The target is nucleoside 2-deoxyribosyltransferase from Alteromonadales.

Target sequence: MKLFIRQSFTQADSGQESLVQSVIDEIRREYACADFLTGTHALNKNSFIEYFEHQMKQEFTAKSFRQYRLGLIEQCDALIFIRTSMSESGAYELAYNLHSQKPKPVFYAHWVNAPIKTTLLRELDDEYPLVYNAFNSSDDILAGLSVFFKRYDLLEVESALA

Starting minibinder: MSRELRRVVNLVRIYVRYYLPGISEEDLERVMEELIDALRAARETGRAIVDAGRGLAVRLKYDPKRDHVDVRIKKGGERVSRFYAPASQLN

Modelled complex:
């Protein structure tokens, strides 16, 4: 199972970064057999650029980065959004997937202190293969992911035991 | 109370405090006790609404095919949050 994890870092709050990192670490631990297509923390632009140019053997540009990100969405079996703040890039990637010919299932986790105020991002689960999940801890995420993976028959990768 | 029931109750408590600032601890506890009862009975009732007052409501819907409870939090008629809980663990 190939997973695309999207996290929001537009706010430099160390508490939010710690929560998001804890959530990602728990997801990786619980679903260790999954192939995580996204593994960078995007802690700073320069370290990601060096990683990108080394791995992709091409210059980092807006075009090459966009093609790279959208290509990962095309390859994945599911998307996991961990939303602690508003993100233009997150909304762009979400819309790309939901309006493709073959939209991938989306687990859209939203932090309790970051309500979804943008009208275009509300009630998407009524129209698309998307599950909203409010969270304040990693336990909230893991409970929701269990429901999400079962709903979309993604449990071929066992979370704990066969 | 089970770990999953505690998790759901705690998550809803945060929303009640957030959307109903100044709620008394007595009123908050009343809402949480009603929620606990509704969650425990969800498989049997299929649906429930917990009215927290001041336009905030928690709507529960049981999905028998998937054995989970769909939790929706509404303020002023608008859905402001949604999440799910496996029903087998709500005891």
């Amino acid at each position: 199972m190939k997973l695309f994890i999207r996290q929001s870092f537009t706010q430099a709050d160390s508490g939010q970064e710690s929560l998001v990192q804890s959530v990602i670490d728990e997801i990786r631990r619980e679903y260790a057999c999954a192939d995580f297509l996204t593994g960078t923390h995007a802690l700073n632009k320069n370290s990601f650029i060096e990683y990108f140019e080394h791995q992709m053997k091409q210059e980092f540009t807006a075009k090459s980065f966009r093609q790279y990100r959208l290509g990962l969405i095309e390859q994945c079996d599911a998307l996991i959004f961990i939303r602690t703040s508003m993100s233009e890039s997150g909304a762009y990637e979400l819309a790309y997937n939901l309006h493709s010919q073959k939209p991938k299932p989306v687990f859209y986790a939203h932090w309790v202190n970051a309500p979804i105020k943008t009208t275009l991002l509300r009630e998407l689960d009524d129209e698309y293969p998307l599950v909203y999940n409010a969270f304040n801890s990693s336990d909230d995420i893991l409970a929701g992911l269990s429901v999400f993976f079962k709903r979309y028959d993604l449990l071929e990768v066992e979370s704990a035991l066969a | 109370m089970s770990r999953e029931l505690r998790r759901v109750v705690n998550l809803v408590r945060i929303y009640v405090r957030y959307y109903l600032p100044g709620i008394s601890e007595e009123d908050l506890e009343r809402v949480m006790e009603e929620l606990i009862d509704a969650l425990r009975a969800a498989r049997e009732t299929g649906r429930a609404i917990v009215d927290a007052g001041r336009g905030l409501a928690v709507r529960l819907k049981y999905d028998p095919k998937r054995d989970h409870v769909d939790v929706r939090i509404k303020k002023g008629g608008e859905r402001v949050s949604r999440f799910y809980a496996p029903a087998s663990q709500l005891n």

All structures and binding effects described here are computed predictions, not measurements.

Problem: With the starting binder as the baseline, what does R82W in strand 4 do?

Solution: The design is predicted to bind much more weakly. Tryptophan rests against target D125 and Y132 and keeps the backbone hydrogen bond to A134, but apparently cannot make up for arginine's salt bridge to D125.

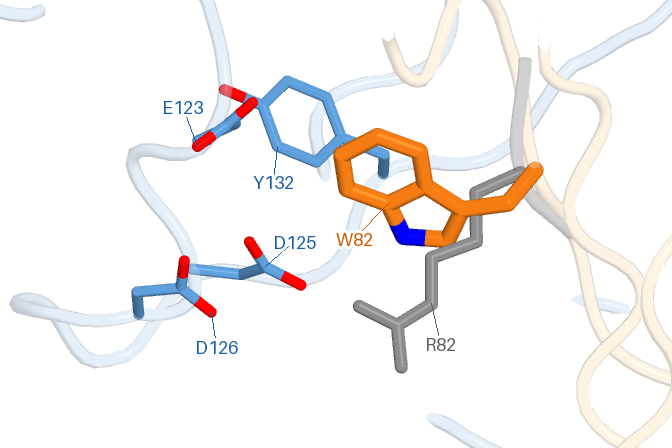
R82W near target D125 and Y132, with the old side chain gray, the new one orange and target residues blue. Dashes in these pictures mark polar contacts in a single prediction; the description keeps to bonds found in a majority of the models.

Problem: How does tyrosine fare there, in R7N+H68E+R82Y?

Solution: Far weaker binding is predicted. No reliable pose emerges, so the new contacts are unknown. Removing the arginines that paired with target D140 and D125 is a plausible cause.

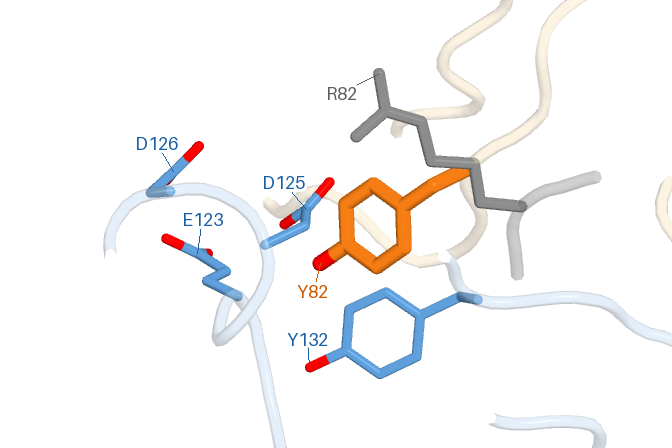
R82Y near target D125 and Y132.

Problem: What follows from F83H in strand 4?

Solution: It is predicted to destabilize the complex greatly. Phenylalanine lay against target N133 and A134. A smaller, more polar ring may cover them poorly, though this design cannot be placed with confidence.

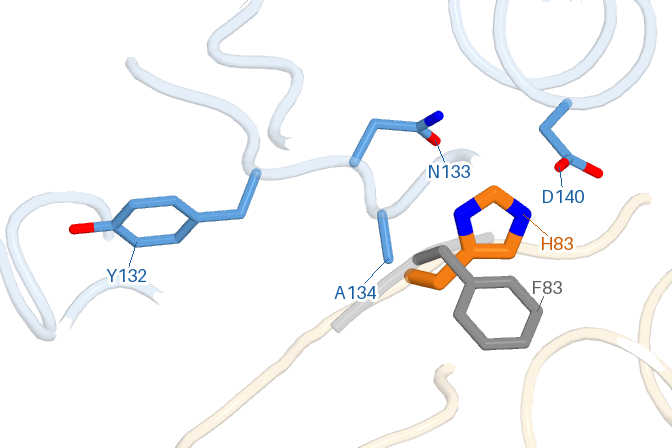
F83H beside target N133 and A134.

Problem: What happens with R3Y+E4R+Y15F in helix 1?

Solution: The design is predicted to bind more weakly. Position 3 trades its salt bridge with target D139 for a hydrogen bond, and position 4 loses a faint contact with target A143. F15 keeps tyrosine's contacts with target V112 and A134 and adds H110. The individual effects cannot be separated.

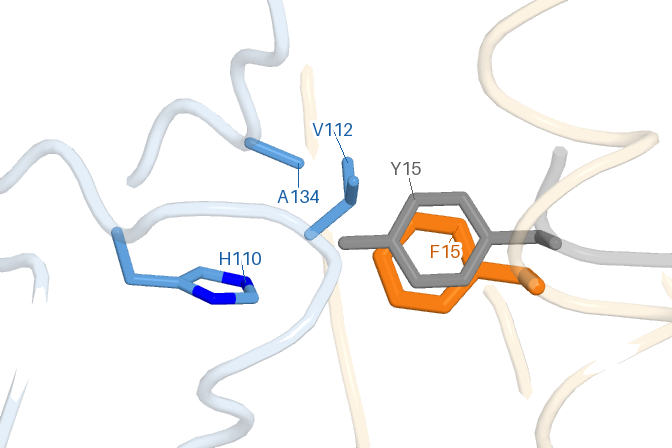
Y15F beside target H110, V112 and A134.

Problem: How does I14E+R66H+H68S compare with the baseline?

Solution: It is predicted to bind more tightly and becomes the baseline. Binder loop residue R66 held a positive charge near target R151. Histidine now sits against that arginine, and binder D63 gains a salt bridge to it, so relief of repulsion may contribute. In strand 3, S68 retains contact with target V147, while E14 only grazes target V112 and N136, where isoleucine sat closer.

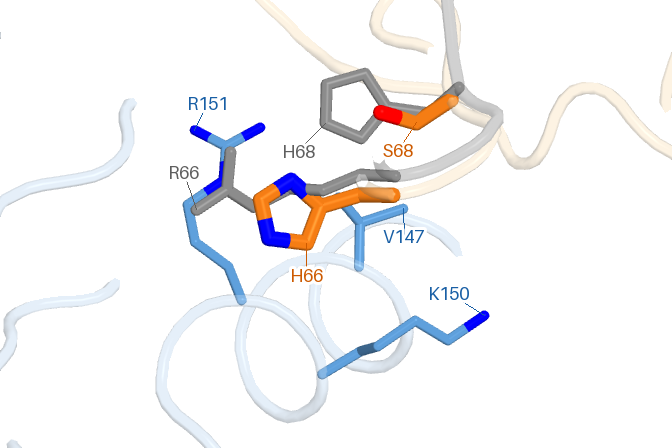
R66H+H68S near target V147, K150 and R151.

Problem: What does adding E4L+H66W+P86L do?

Solution: It is predicted to destabilize the complex substantially. W66 spans target K150 and R151, but binder D63 loses its salt bridge. Position 86 in strand 4 shifts from target V147 to A143, and L4 finds no lasting partner. Binder R7 gains a bridge to target D139 while losing packing against D140 and A143. The larger side chains may disturb the fit.

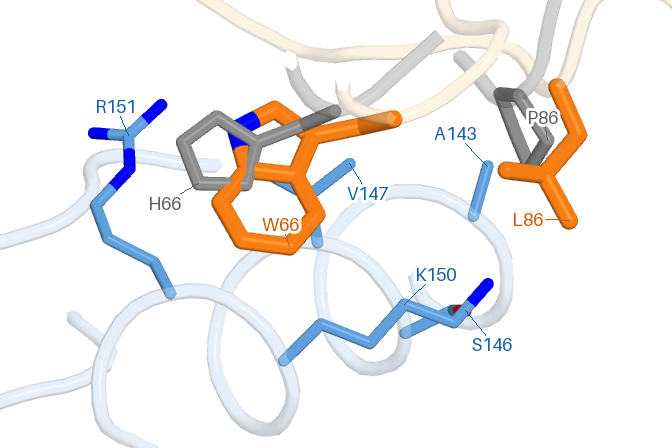
H66W+P86L near target A143, V147, K150 and R151.

Problem: What is the effect of L11I+E14L+P86M?

Solution: Predicted binding is about the same, and the baseline stays. In helix 1, I11 keeps contact with target D140 but gives up A134 and F135, while L14 settles against target N136. M86 brushes target S146 instead of resting on V147. Gains and losses may cancel.

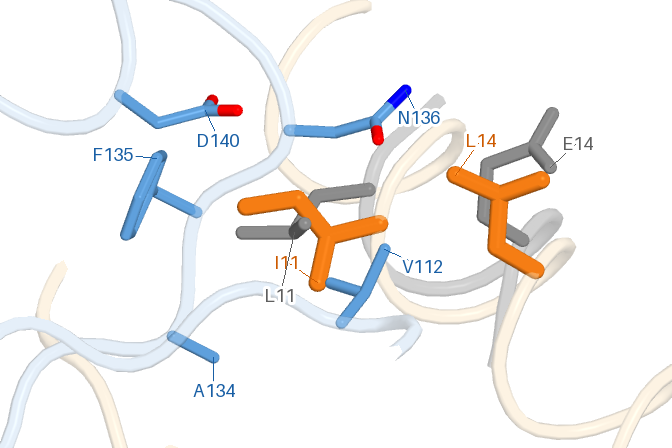
L11I+E14L near target A134, F135, N136 and D140.

Problem: How does R7H+S68H+S81Y fare?

Solution: The design is predicted to bind much more weakly. Y81 in strand 4 hydrogen-bonds to target H110 and the A134 backbone, and H68 reaches target R151. However, H7 replaces the salt bridge to target D140 with a hydrogen bond, and binder L11 and Y15 both shed contacts. Loosening helix 1 may outweigh the gains.

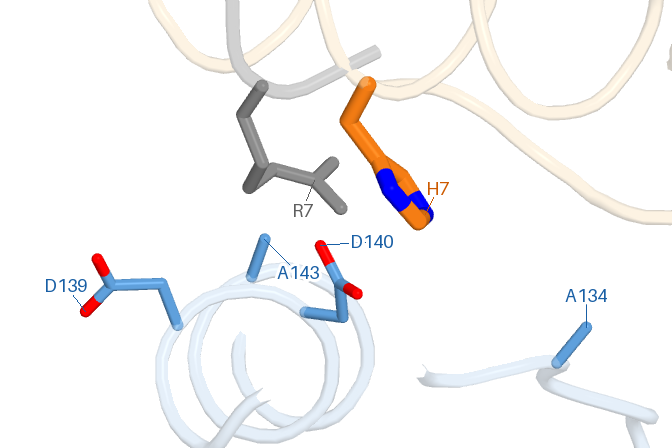
R7H near target D139, D140 and A143.

Problem: What does R79V in strand 4 change?

Solution: A large destabilization of the complex is predicted. Arginine leaned on target E123 and formed a salt bridge with D125, whereas valine makes no persistent contact. It is probably too short for this acidic patch, and offers no complementary charge.

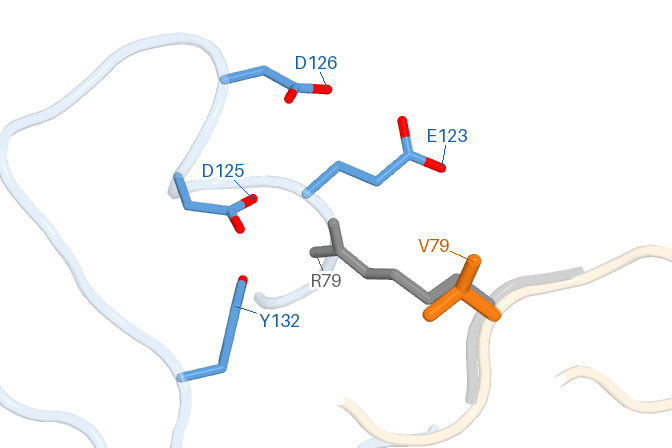
R79V near target E123, D125 and D126.

Problem: What comes of L11E+E14P+Y18F in helix 1?

Solution: The design is predicted to bind far more weakly, with no trustworthy pose. L11 nestled against target A134, F135 and D140, and Y18 against target N113 and P115. Glutamate might repel D140 and proline might distort the helix, but neither effect is isolated.

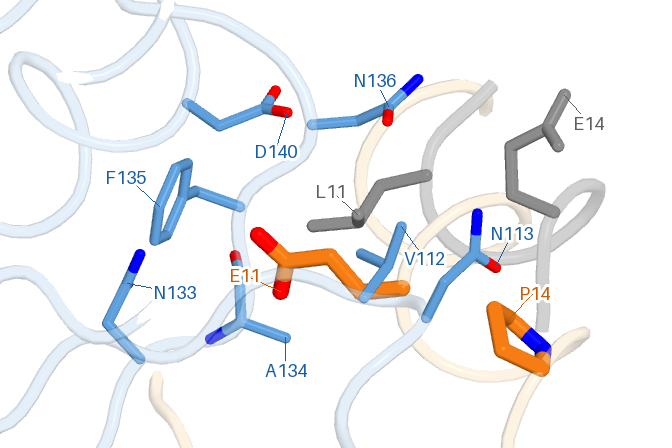
L11E+E14P near target V112, A134, F135 and D140.

Problem: What does Y15L do by itself?

Solution: This substitution is predicted to stabilize the complex and joins the baseline. Leucine meets target V112 and A134, as tyrosine did. Elsewhere, binder S81 gains a hydrogen bond to target H110 and binder P86 reaches target A143, although binder D63 loses its salt bridge. The compact aliphatic side chain may let the binder settle better on this nonpolar spot.

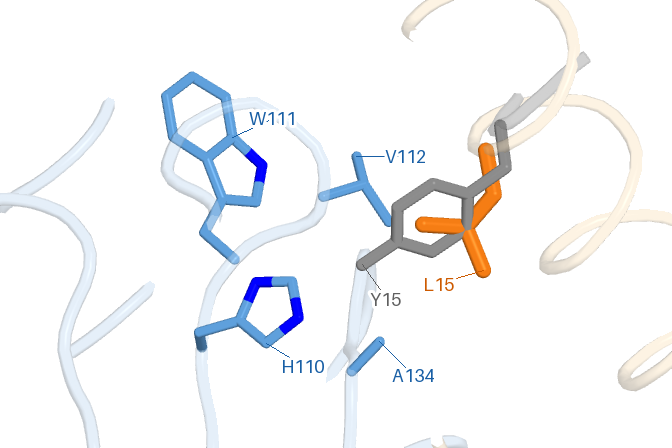
Y15L beside target H110, V112 and A134.

Problem: How does the loop substitution P21K affect binding?

Solution: Predicted binding is essentially unchanged, so the baseline stands. Neither proline nor lysine consistently touches the target, which probably explains the tolerance.

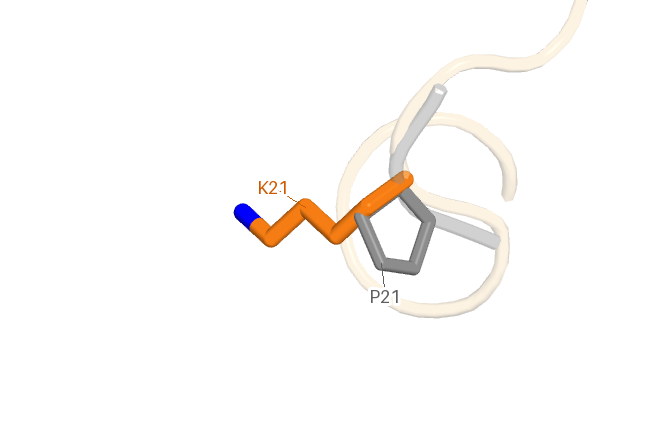
P21K, with no target residue near enough to draw.

Problem: What results from Y19L+H66E+S68E?

Solution: The complex is predicted to be about as stable, and the baseline is kept. E66 and E68 form salt bridges with target K150 and R151, respectively, and L19 in helix 1 sits closer to target P115. Binder L15, R82 and F83 all lose contacts with target A134, perhaps offsetting those gains.

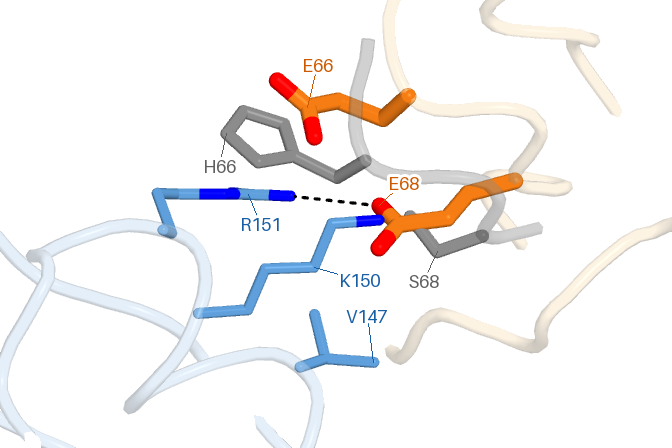
H66E+S68E near target V147, K150 and R151.

Problem: How does R3E+E14G+H66L compare?

Solution: It is predicted to bind about as tightly and is not adopted. L66 preserves histidine's contacts with target K150 and R151, including a backbone hydrogen bond to K150. Position 3 has no stable partner before or after, and G14 retains only a faint contact with target V112.

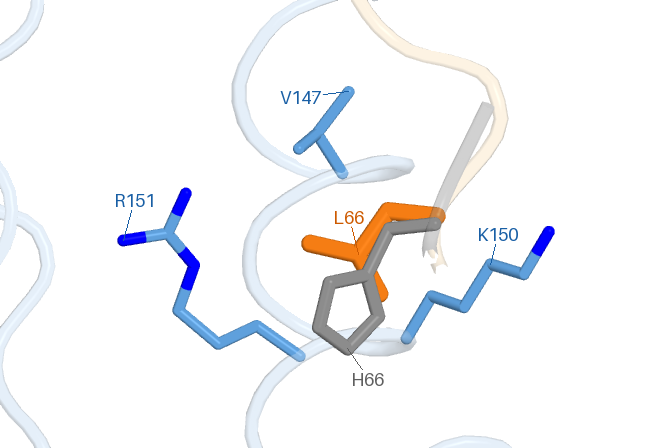
H66L near target K150 and R151.

Problem: What happens with R79K?

Solution: Predicted binding holds level, and the baseline keeps arginine. Lysine gives up target E123 and D125 but retains a salt bridge to D126. Set beside valine's result, this suggests that a long, positive side chain matters more than its exact contacts.

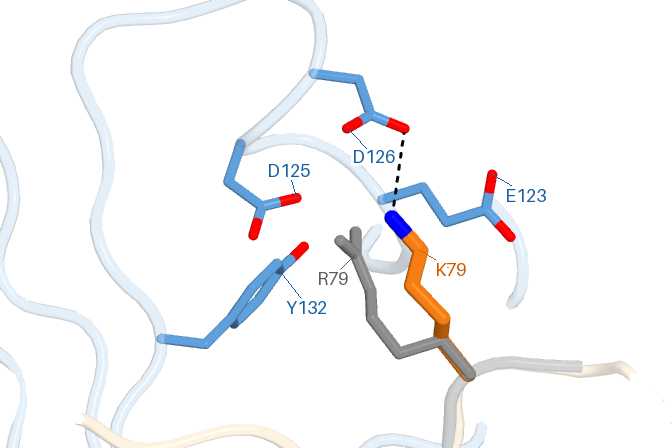
R79K near target E123, D125 and D126.

Problem: What do the aromatic substitutions R79Y+F83W+P86F do?

Solution: Together they are predicted to destabilize the complex. Y79 only skims target R122 and E123, forfeiting the salt bridges to D125 and D126. W83 still covers target N133 and A134, and F86 adds target S146 to proline's contacts. The lost charge is a likely contributor, though binder L15, H66 and S68 also lose contacts.

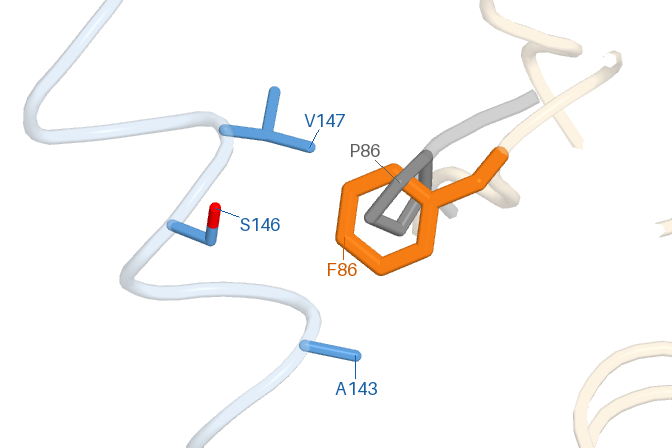
P86F beside target A143, S146 and V147.

The best design carries I14E+Y15L+R66H+H68S and is predicted to bind much more tightly than the start, with a confidently modelled interface.

Final sequence: MSRELRRVVNLVRELVRYYLPGISEEDLERVMEELIDALRAARETGRAIVDAGRGLAVRLKYDPKHDSVDVRIKKGGERVSRFYAPASQLN

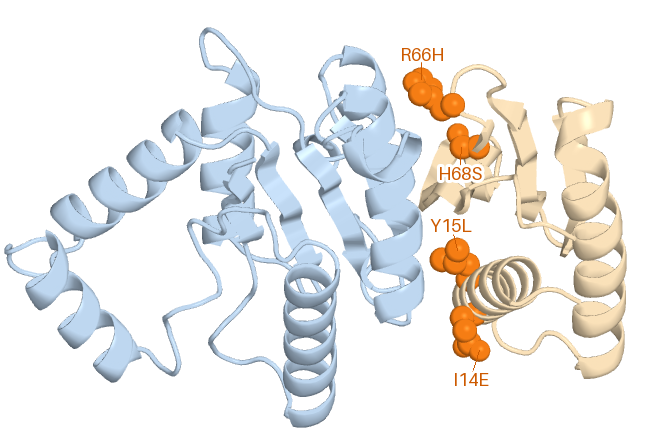
The final complex, with the target pale blue, the binder pale orange and the substituted side chains as orange spheres.

The predictions favor an interface carried by the binder's helix 1 and strand 4, with positive side chains facing the target's acids. That means arginine at 7 for target D140, arginine at 82 for target D125, and arginine or lysine at 79 for the patch around target D126. Near target A134, they favor the backbone hydrogen bond from position 82 and nonpolar side chains: leucine or possibly isoleucine at 11, leucine at 15 and phenylalanine at 83.

Beside target K150 and R151, avoiding arginine at binder position 66 appears helpful. Histidine, leucine and glutamate are all accommodated there, though each is tested only alongside other substitutions. The predictions disfavor removing the positive charges at 7, 79 and 82, making 83 polar and, less certainly, putting an acid at 11 or proline at 14. Extra contacts from bulky side chains do not appear to repay the loss of those salt bridges.